The target is a DUF721 domain-containing protein from a Bacteroidota bacterium.

Target sequence: MKKGNQKTLGDAIEEYLKAFRLDGKLAETRAISSWEKLMGPAISKHTKSIYIKNKTLYISFDSAVLRKELSFAKDKIKSMLNKEAGIEVITEVFLS

Starting nanobody, numbered sequentially along the chain: DVQLQESGGGSVQAGGSLTLSCTASGLVSRITILGWYRQAPGKERELIATILSDGETYYKDSVQGRFIITRDNTGDNTKSTVTLQMNRLKPEDTAVYYCNTLILSTLVETWGQGTRVTVSS

Backbone model:
């Protein structure tokens, strides 16, 4: 069991790699930036806003029909965006 | 499970009009978005108009006021026809035009084979 003031070179490298690879804000940005590529321009043109807060994806649309229909695809949206992020940045999807 | 067939392409002189049709068959009641895209020679395919199942539309700025998209879901739910009325055509409208459908509940996208429009100056 290591003491609190001792770090090996391996521990320091692991901490850097974790911080770099698991930077949640960079991963969230990757996910959001992929929205048009993944969903296509038709959905993108009808999307008013999209952002992540506290692992919830918030998307608003200019059409109630889009909101209703995409509610059936929430799990697929979550999966596609998390894949683009490279880590799990979304656990819930909220459509408005 | 949607099949698309475009028609109505051809050649026209600048200032003229053409009407494109796209007939969707199969699971047409599940289609949320029907759209028209075009691809000019040497350029990427671009979205030019959409119509949602409730009639809401979008037009790219370069075609707004000249193109009209309409959707006809006549009685029978086995077919849906989308029409693109193109007015005051310009040489820069020369492209292959593609019909596209999207079922949002499963995120399934279907493309037509394209119909060519040539506008001569």
């Amino acid at each position: 069991m290591k003491k609190g003031n001792q770090k090996t070179l391996g521990d320091a490298i692991e901490e850097y790699l974790k911080a770099f690879r698991l930077d949640g804000k960079l991963a969230e940005t990757r996910a959001i930036s992929s929205w048009e590529k993944l969903m296509g321009p038709a959905i993108s043109k009808h999307t008013k806003s999209i952002y992540i807060k506290n692992k919830t994806l918030y998307i608003s649309f200019d059409s109630a029909v889009l909101r209703k229909e995409l509610s059936f695809a929430k799990d697929k949206i979550k999966s596609m965006l998390n894949k683009e992020a490279g880590i799990e940045v979304i656990t819930e999807v909220f459509l408005s | 499970d949607v099949q698309l067939q475009e028609s109505g392409g051809g050649s026209v002189q600048a200032g003229g009009s053409l009407t494109l049709s796209c007939t969707a068959s199969g699971l047409v009641s599940r289609i949320t978005i029907l759209g028209w895209y075009r691809q000019a020679p040497g350029k990427e395919r671009e979205l030019i108009a959409t119509i949602l199942s409730d009639g809401e539309t979008y037009y790219k700025d370069s075609v707004q006021g000249r193109f009209i998209i309409t959707r006809d879901n006549t009685g029978d739910n086995t077919k849906s026809t989308v029409t693109l009325q193109m007015n005051r055509l310009k040489p820069e409208d020369t492209a292959v035009y593609y019909c596209n459908t999207l079922i949002l509940s499963t995120l399934v996208e279907t493309w037509g084979q394209g119909t060519r429009v040539t506008v001569s100056s």

The structures described here are computer models of the target with its binder, and every binding outcome is a prediction drawn from them.

## Round 1: L104→H

What happens when the binder's CDR3 takes the mutation L104→H?

Result: The variant is expected to be a weaker binder. L104 lies against the target's I43, L66, E69 and L70, a largely hydrophobic patch that probably suits leucine better than a polar ring. The histidine variant has no reliable pose, and the starting sequence remains the working design.

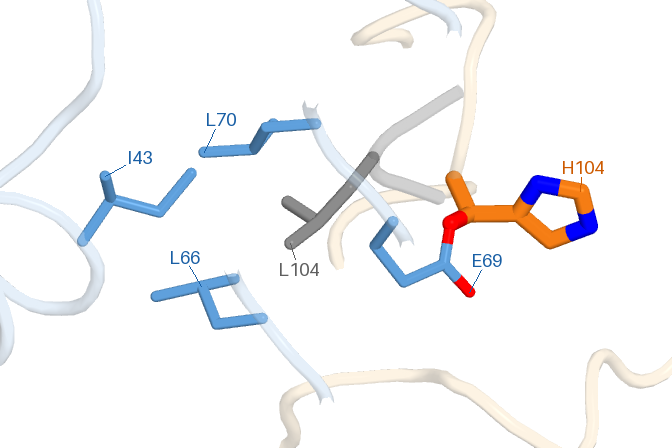
L104→H beside target I43, L66, E69 and L70, with the old side chain gray, the new one orange and target residues blue. The close-ups each come from a single predicted structure, whose polar contacts are dashed; only those that persist from model to model count as bonds in the text.

## Round 2: Y58→F

How does Y58→F, which removes a hydroxyl from CDR2, affect the design?

Result: The mutation is predicted to be harmless, but brings no gain and is not kept. Both rings rest against target K45, so the hydroxyl seems dispensable.

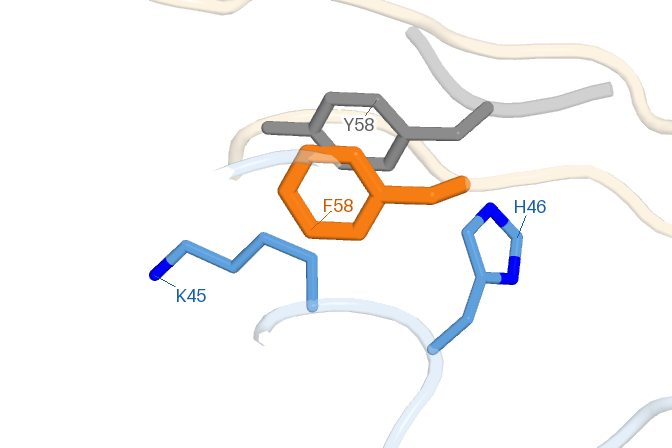
Y58→F with target K45 and H46.

## Round 3: Y58→D

What about a negative charge at the same position, Y58→D?

Result: Predicted binding is about the same. Aspartate still touches target K45 and adds a salt bridge to it, which may only make up for the lost ring. Y58 stays.

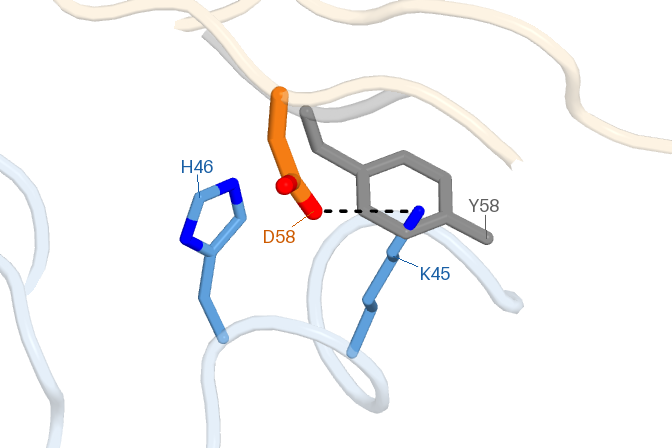
Y58→D near target K45 and H46.

## Round 4: Y58→P

And how does Y58→P fare?

Result: Proline is computed to be highly unfavorable and is dropped. Tyrosine's contact with target K45 gives way to an uncertain pose. Proline restricts the backbone and lacks an amide hydrogen, so it may distort this stretch of the binder.

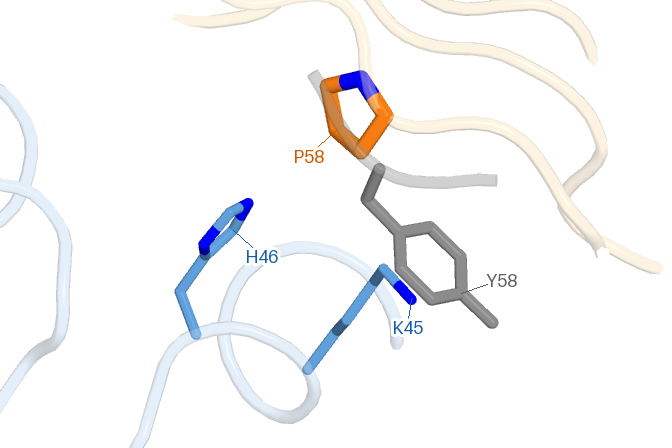
Y58→P alongside target K45 and H46.

## Round 5: I33→N

In CDR1, what does I33→N do?

Result: It is predicted to impair binding, so I33 remains. Isoleucine makes a nonpolar contact with target A42, whose methyl group offers an amide no hydrogen-bond partner. That mismatch may be why the variant cannot be placed confidently.

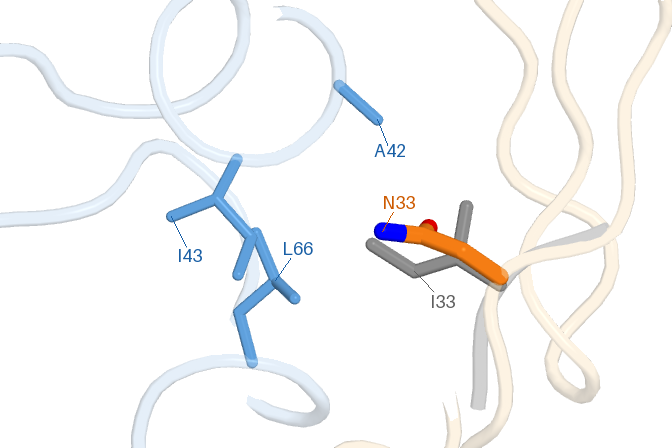
I33→N laid onto the earlier design's pose, with target A42, I43 and L66.

## Round 6: L52→F

What follows from enlarging a CDR2 side chain with L52→F?

Result: A weaker binder is expected, and the mutation is set aside. Binder L52 meets target L66, whereas the phenylalanine variant has no dependable pose. Both residues are hydrophobic, which points to size or shape as the difficulty.

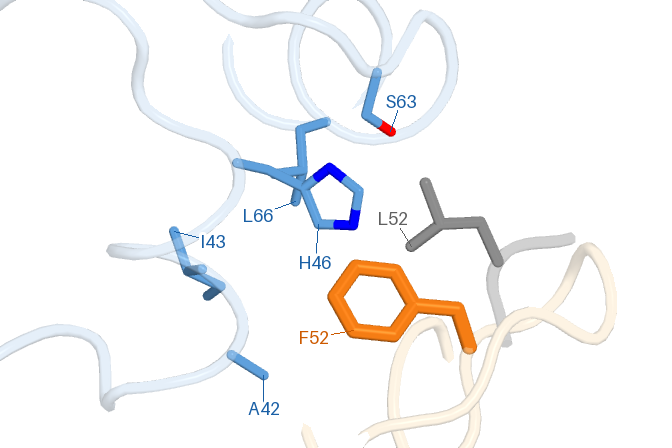
L52→F among target A42, I43, H46, S63 and L66.

## Round 7: T106→S

What is the effect of T106→S in CDR3?

Result: The change is computed to be neutral and is not adopted. The backbone of T106 hydrogen-bonds to target K76, while serine keeps no steady contact. That bond appears to contribute little by itself.

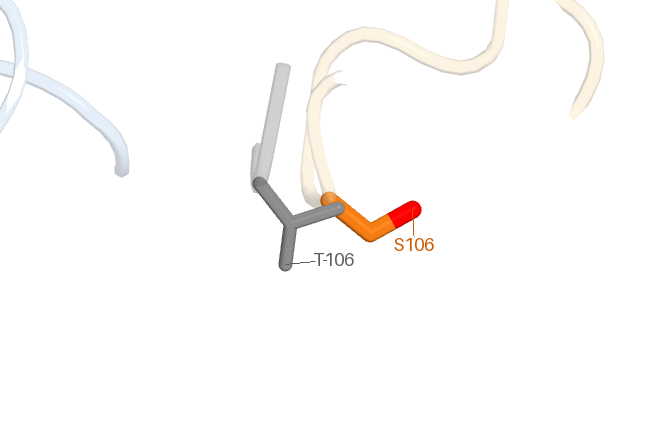
T106→S, with no target residue close enough to draw.

## Round 8: T57→G

How does the binder respond to T57→G in CDR2?

Result: The mutation is predicted to be harmful and is discarded. T57 only grazes target H46, so contacts hardly explain why the glycine variant's pose is uncertain. Added backbone flexibility is one possibility.

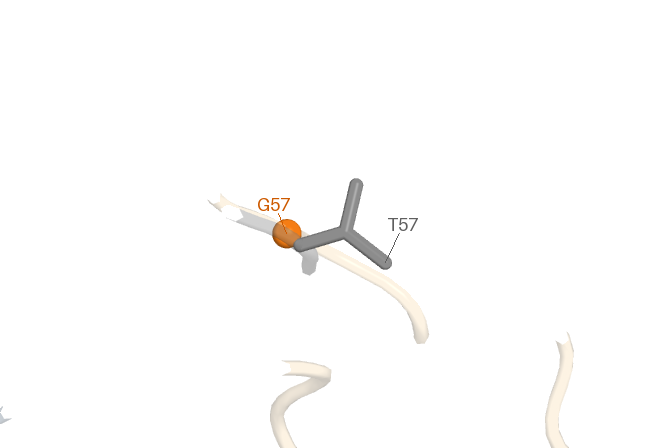
T57→G, with no target residue within drawing range.

## Round 9: T32→W

What does the much larger side chain of T32→W do in CDR1?

Result: Tryptophan is computed to be unfavorable, so T32 stays. Threonine sits against target E69, and no trustworthy pose emerges for its replacement. The double ring may be too bulky for this spot.

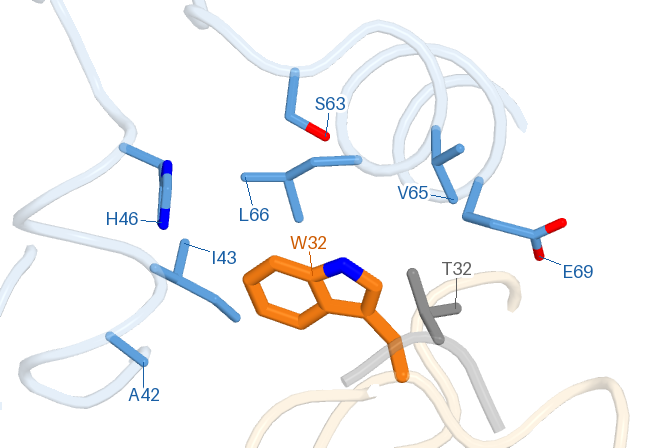
T32→W with nearby target residues, including V65, L66 and E69.

## Round 10: L104→Y

Back in CDR3, how does L104→Y compare with the working design?

Result: It is predicted to impair binding and is rejected. As with histidine, leucine's fit against target I43, L66, E69 and L70 gives way to an unreliable pose. The two variants suggest that this patch prefers an aliphatic side chain to a ring bearing polar atoms.

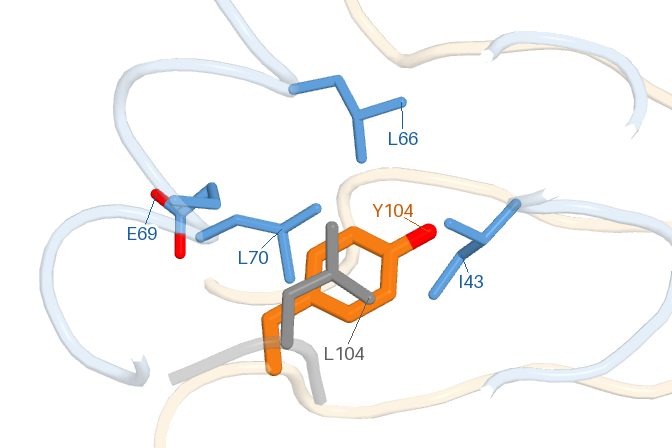
L104→Y facing target I43, L66, E69 and L70.

## Round 11: L34→M

What comes of L34→M, an exchange of hydrophobic residues in CDR1?

Result: The mutation is predicted to be helpful, and M34 joins the working design. Neither residue touches the target consistently, so contacts do not account for the gain. Methionine might alter packing within the nanobody.

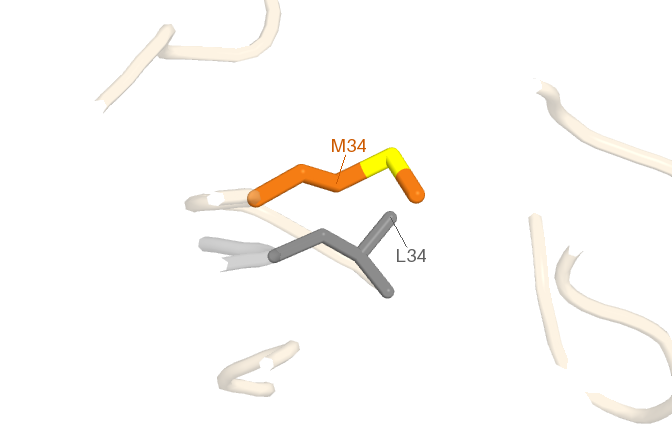
L34→M, with no target residue near enough to show.

## Round 12: L107→I

With M34 in place, what does L107→I do in CDR3?

Result: This variant is expected to be a stronger binder and becomes the working design. In the M34 design, L107 touches only target K76, although it also reached M39 and A73 in the starting model. I107 contacts all three, suggesting that its branching suits this mostly nonpolar surface.

Elsewhere, binder S105 regains contact with target F72, and T106 its backbone hydrogen bond to K76. Binder T50 loses its contact with A42 and its hydrogen bond to H46, and binder L52 leaves H46. A closer CDR3 fit seems to outweigh these CDR2 losses.

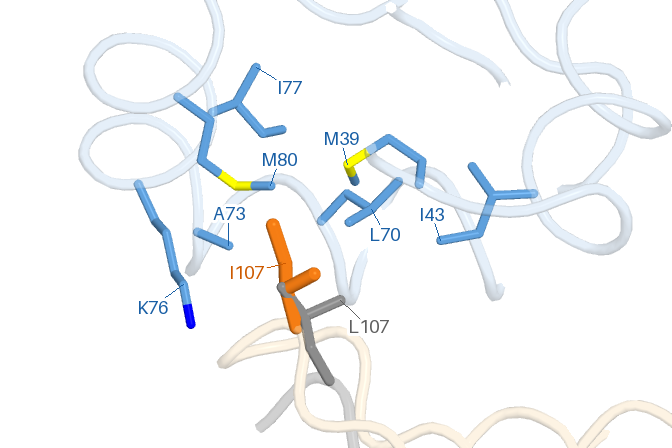
L107→I among target residues including M39, A73 and K76.

## Round 13: D54→V

What happens when D54→V makes a CDR2 residue hydrophobic?

Result: It is predicted to impair binding severely, so D54 is retained. Both side chains touch target V65, and that contact leaves the loss unexplained. Aspartate often stabilizes turns, and may help shape this loop.

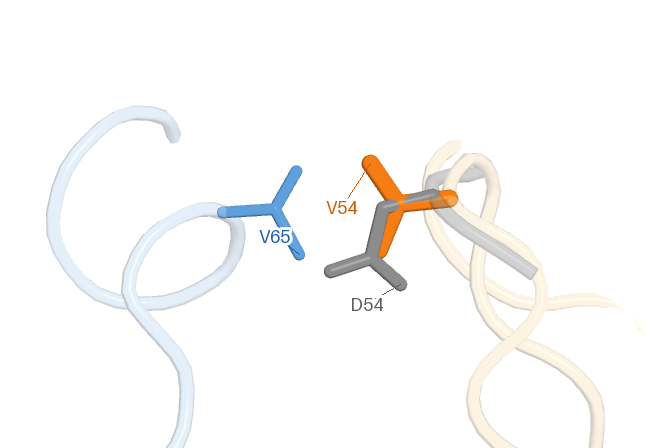
D54→V next to target V65.

## Round 14: Y58→G

How does the design fare with Y58→G in CDR2?

Result: Glycine is predicted to be harmful and is not kept. The contact with target K45 disappears, though binder I33 gains one with L66. Since phenylalanine and aspartate were tolerated and proline was not, this position seems to need a side chain that reaches K45 while leaving the backbone undisturbed.

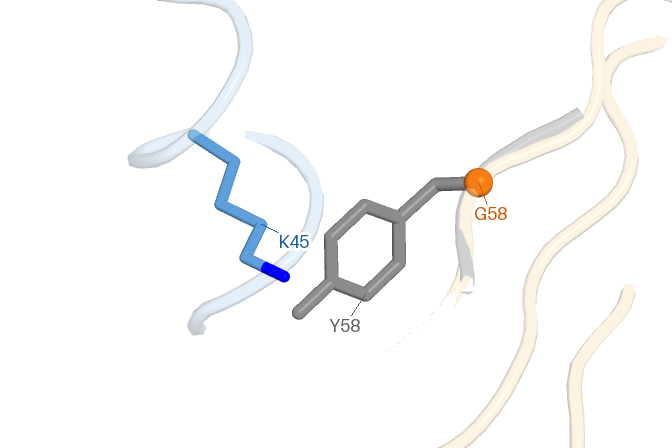
Y58→G beside target K45.

## Round 15: T106→Y

What does an aromatic ring do in CDR3, with T106→Y?

Result: The variant is expected to be a weaker binder, and T106 stays. The backbone bond to target K76 is lost, as are the contacts of binder L104 with L66, S105 with F72 and I107 with M39. In CDR2, T50 and D54 gain hydrogen bonds to target H46 and S63 respectively, and L52 touches H46. Serine lost the K76 bond at no predicted cost, so the wider loosening of CDR3 is the likelier cause.

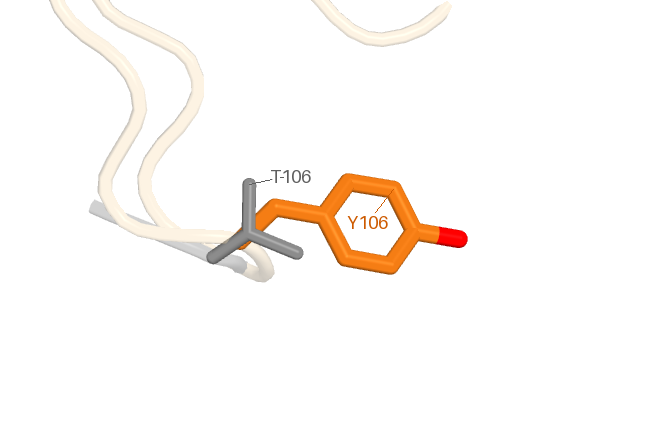
T106→Y with the old binder laid onto the new pose and no target residue close enough to draw.

## Round 16: D54→G

What is the outcome of removing a CDR2 side chain with D54→G?

Result: The mutation is computed to be strongly unfavorable and is dropped. Contact with target V65 vanishes, while binder T50 returns to A42. Valine kept the V65 contact and also fared badly, so aspartate's charge or its influence on the loop probably matters more.

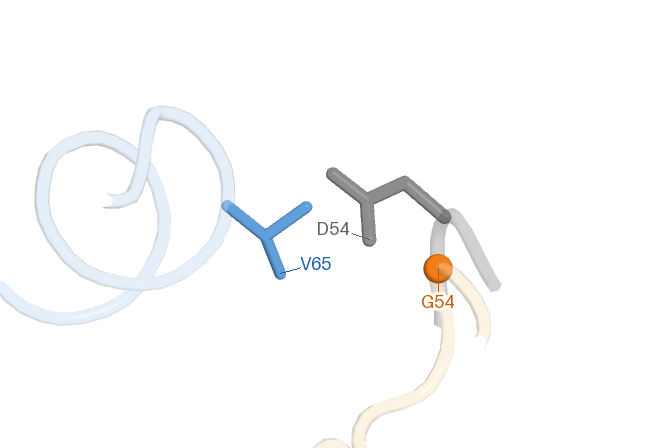
D54→G near target V65.

## Round 17: T106→D

How does a negative charge in CDR3, from T106→D, affect the design?

Result: It is predicted to be harmless, with no advantage, so threonine remains. Aspartate preserves the hydrogen bond to target K76, which uses the backbone and requires no particular side chain. Small polar residues appear interchangeable here.

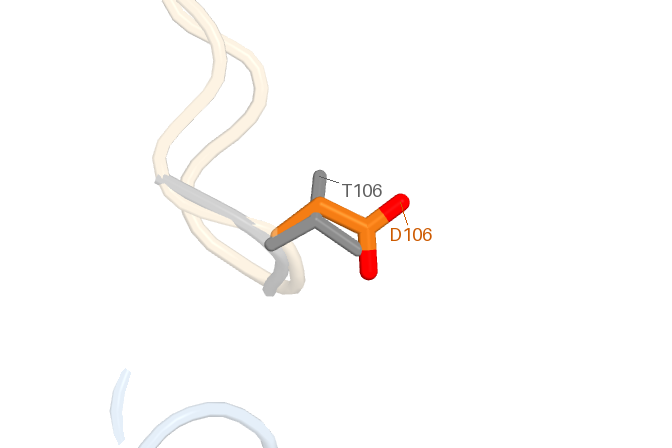
T106→D, with no target residue in drawing range.

## Round 18: L102→I

What does swapping isomers with L102→I do in CDR3?

Result: The swap is predicted to improve binding and enters the working design. L102, which touched target I43 at the start, by now only brushes A42, and so does isoleucine. The contacts offer no explanation, though a β-branched residue may steady the base of the loop.

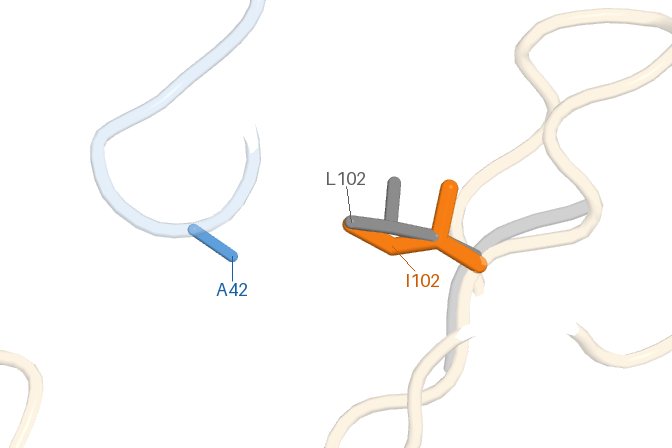
L102→I close to target A42.

## Round 19: E56→Y

What happens when E56→Y replaces an acid in CDR2 with an aromatic residue?

Result: A much weaker binder is expected, and E56 stays. Glutamate lies near the like-charged target D62. Tyrosine removes that pairing and rests against H46 and D62. Binder T32 also gains contacts with V65 and E69, and T50 with A42, while I33 loses A42. These shifts do not clearly explain so large a loss, and they show that added contacts need not improve a prediction.

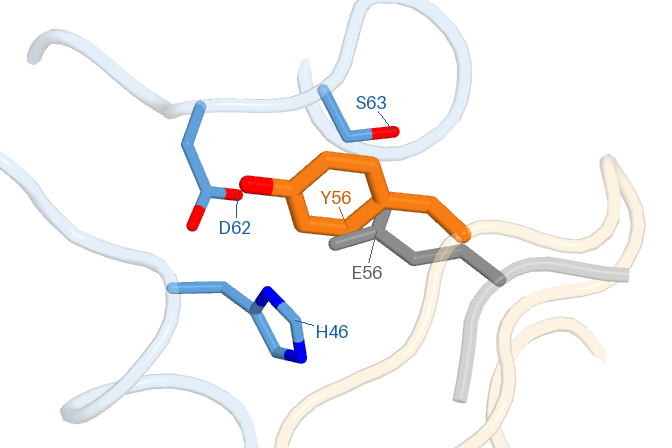
E56→Y with target H46, D62 and S63.

## What this target wants from a binder

The best design carries L34→M + L107→I + L102→I. It is expected to be a much stronger binder than the start, and its interface is modeled with confidence.

Final sequence: DVQLQESGGGSVQAGGSLTLSCTASGLVSRITIMGWYRQAPGKERELIATILSDGETYYKDSVQGRFIITRDNTGDNTKSTVTLQMNRLKPEDTAVYYCNTIILSTIVETWGQGTRVTVSS

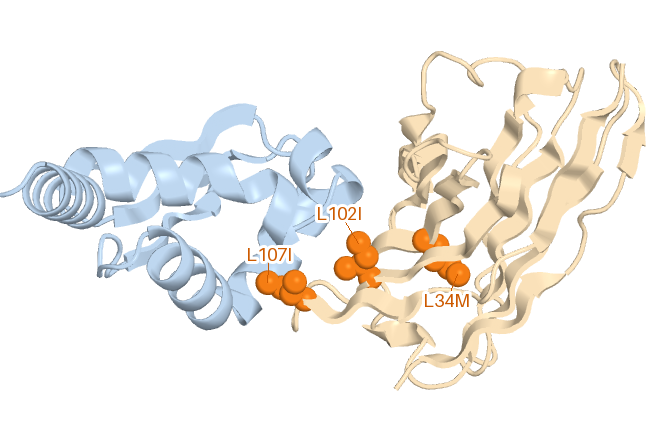
The whole final complex, with the target pale blue, the binder pale orange and the side chains that differ from the start as orange spheres.

The predictions favor aliphatic side chains against the target's helices. In CDR3, that means L104 on target I43, L66, E69 and L70, and I107 on M39, L70, A73 and K76. Between them, binder S105 touches F72, and position 106 accepts small polar residues. Binder I33 on A42 and L52 on L66 extend the nonpolar surface, while framework Y37 and L47, both untested, cover target P41.

In CDR2, the models favor keeping D54 beside target V65, E56 despite its charged neighbor, and tyrosine, phenylalanine or aspartate at 58 to meet K45. They also prefer binder M34 and I102, which have little or no target contact.

The predictions argue against larger rings at binder positions 32, 52, 56, 104 and 106, asparagine at 33, valine at 54, proline at 58, and glycine at 54, 57 or 58. Every computed gain comes from a modest exchange of one hydrophobic side chain for another.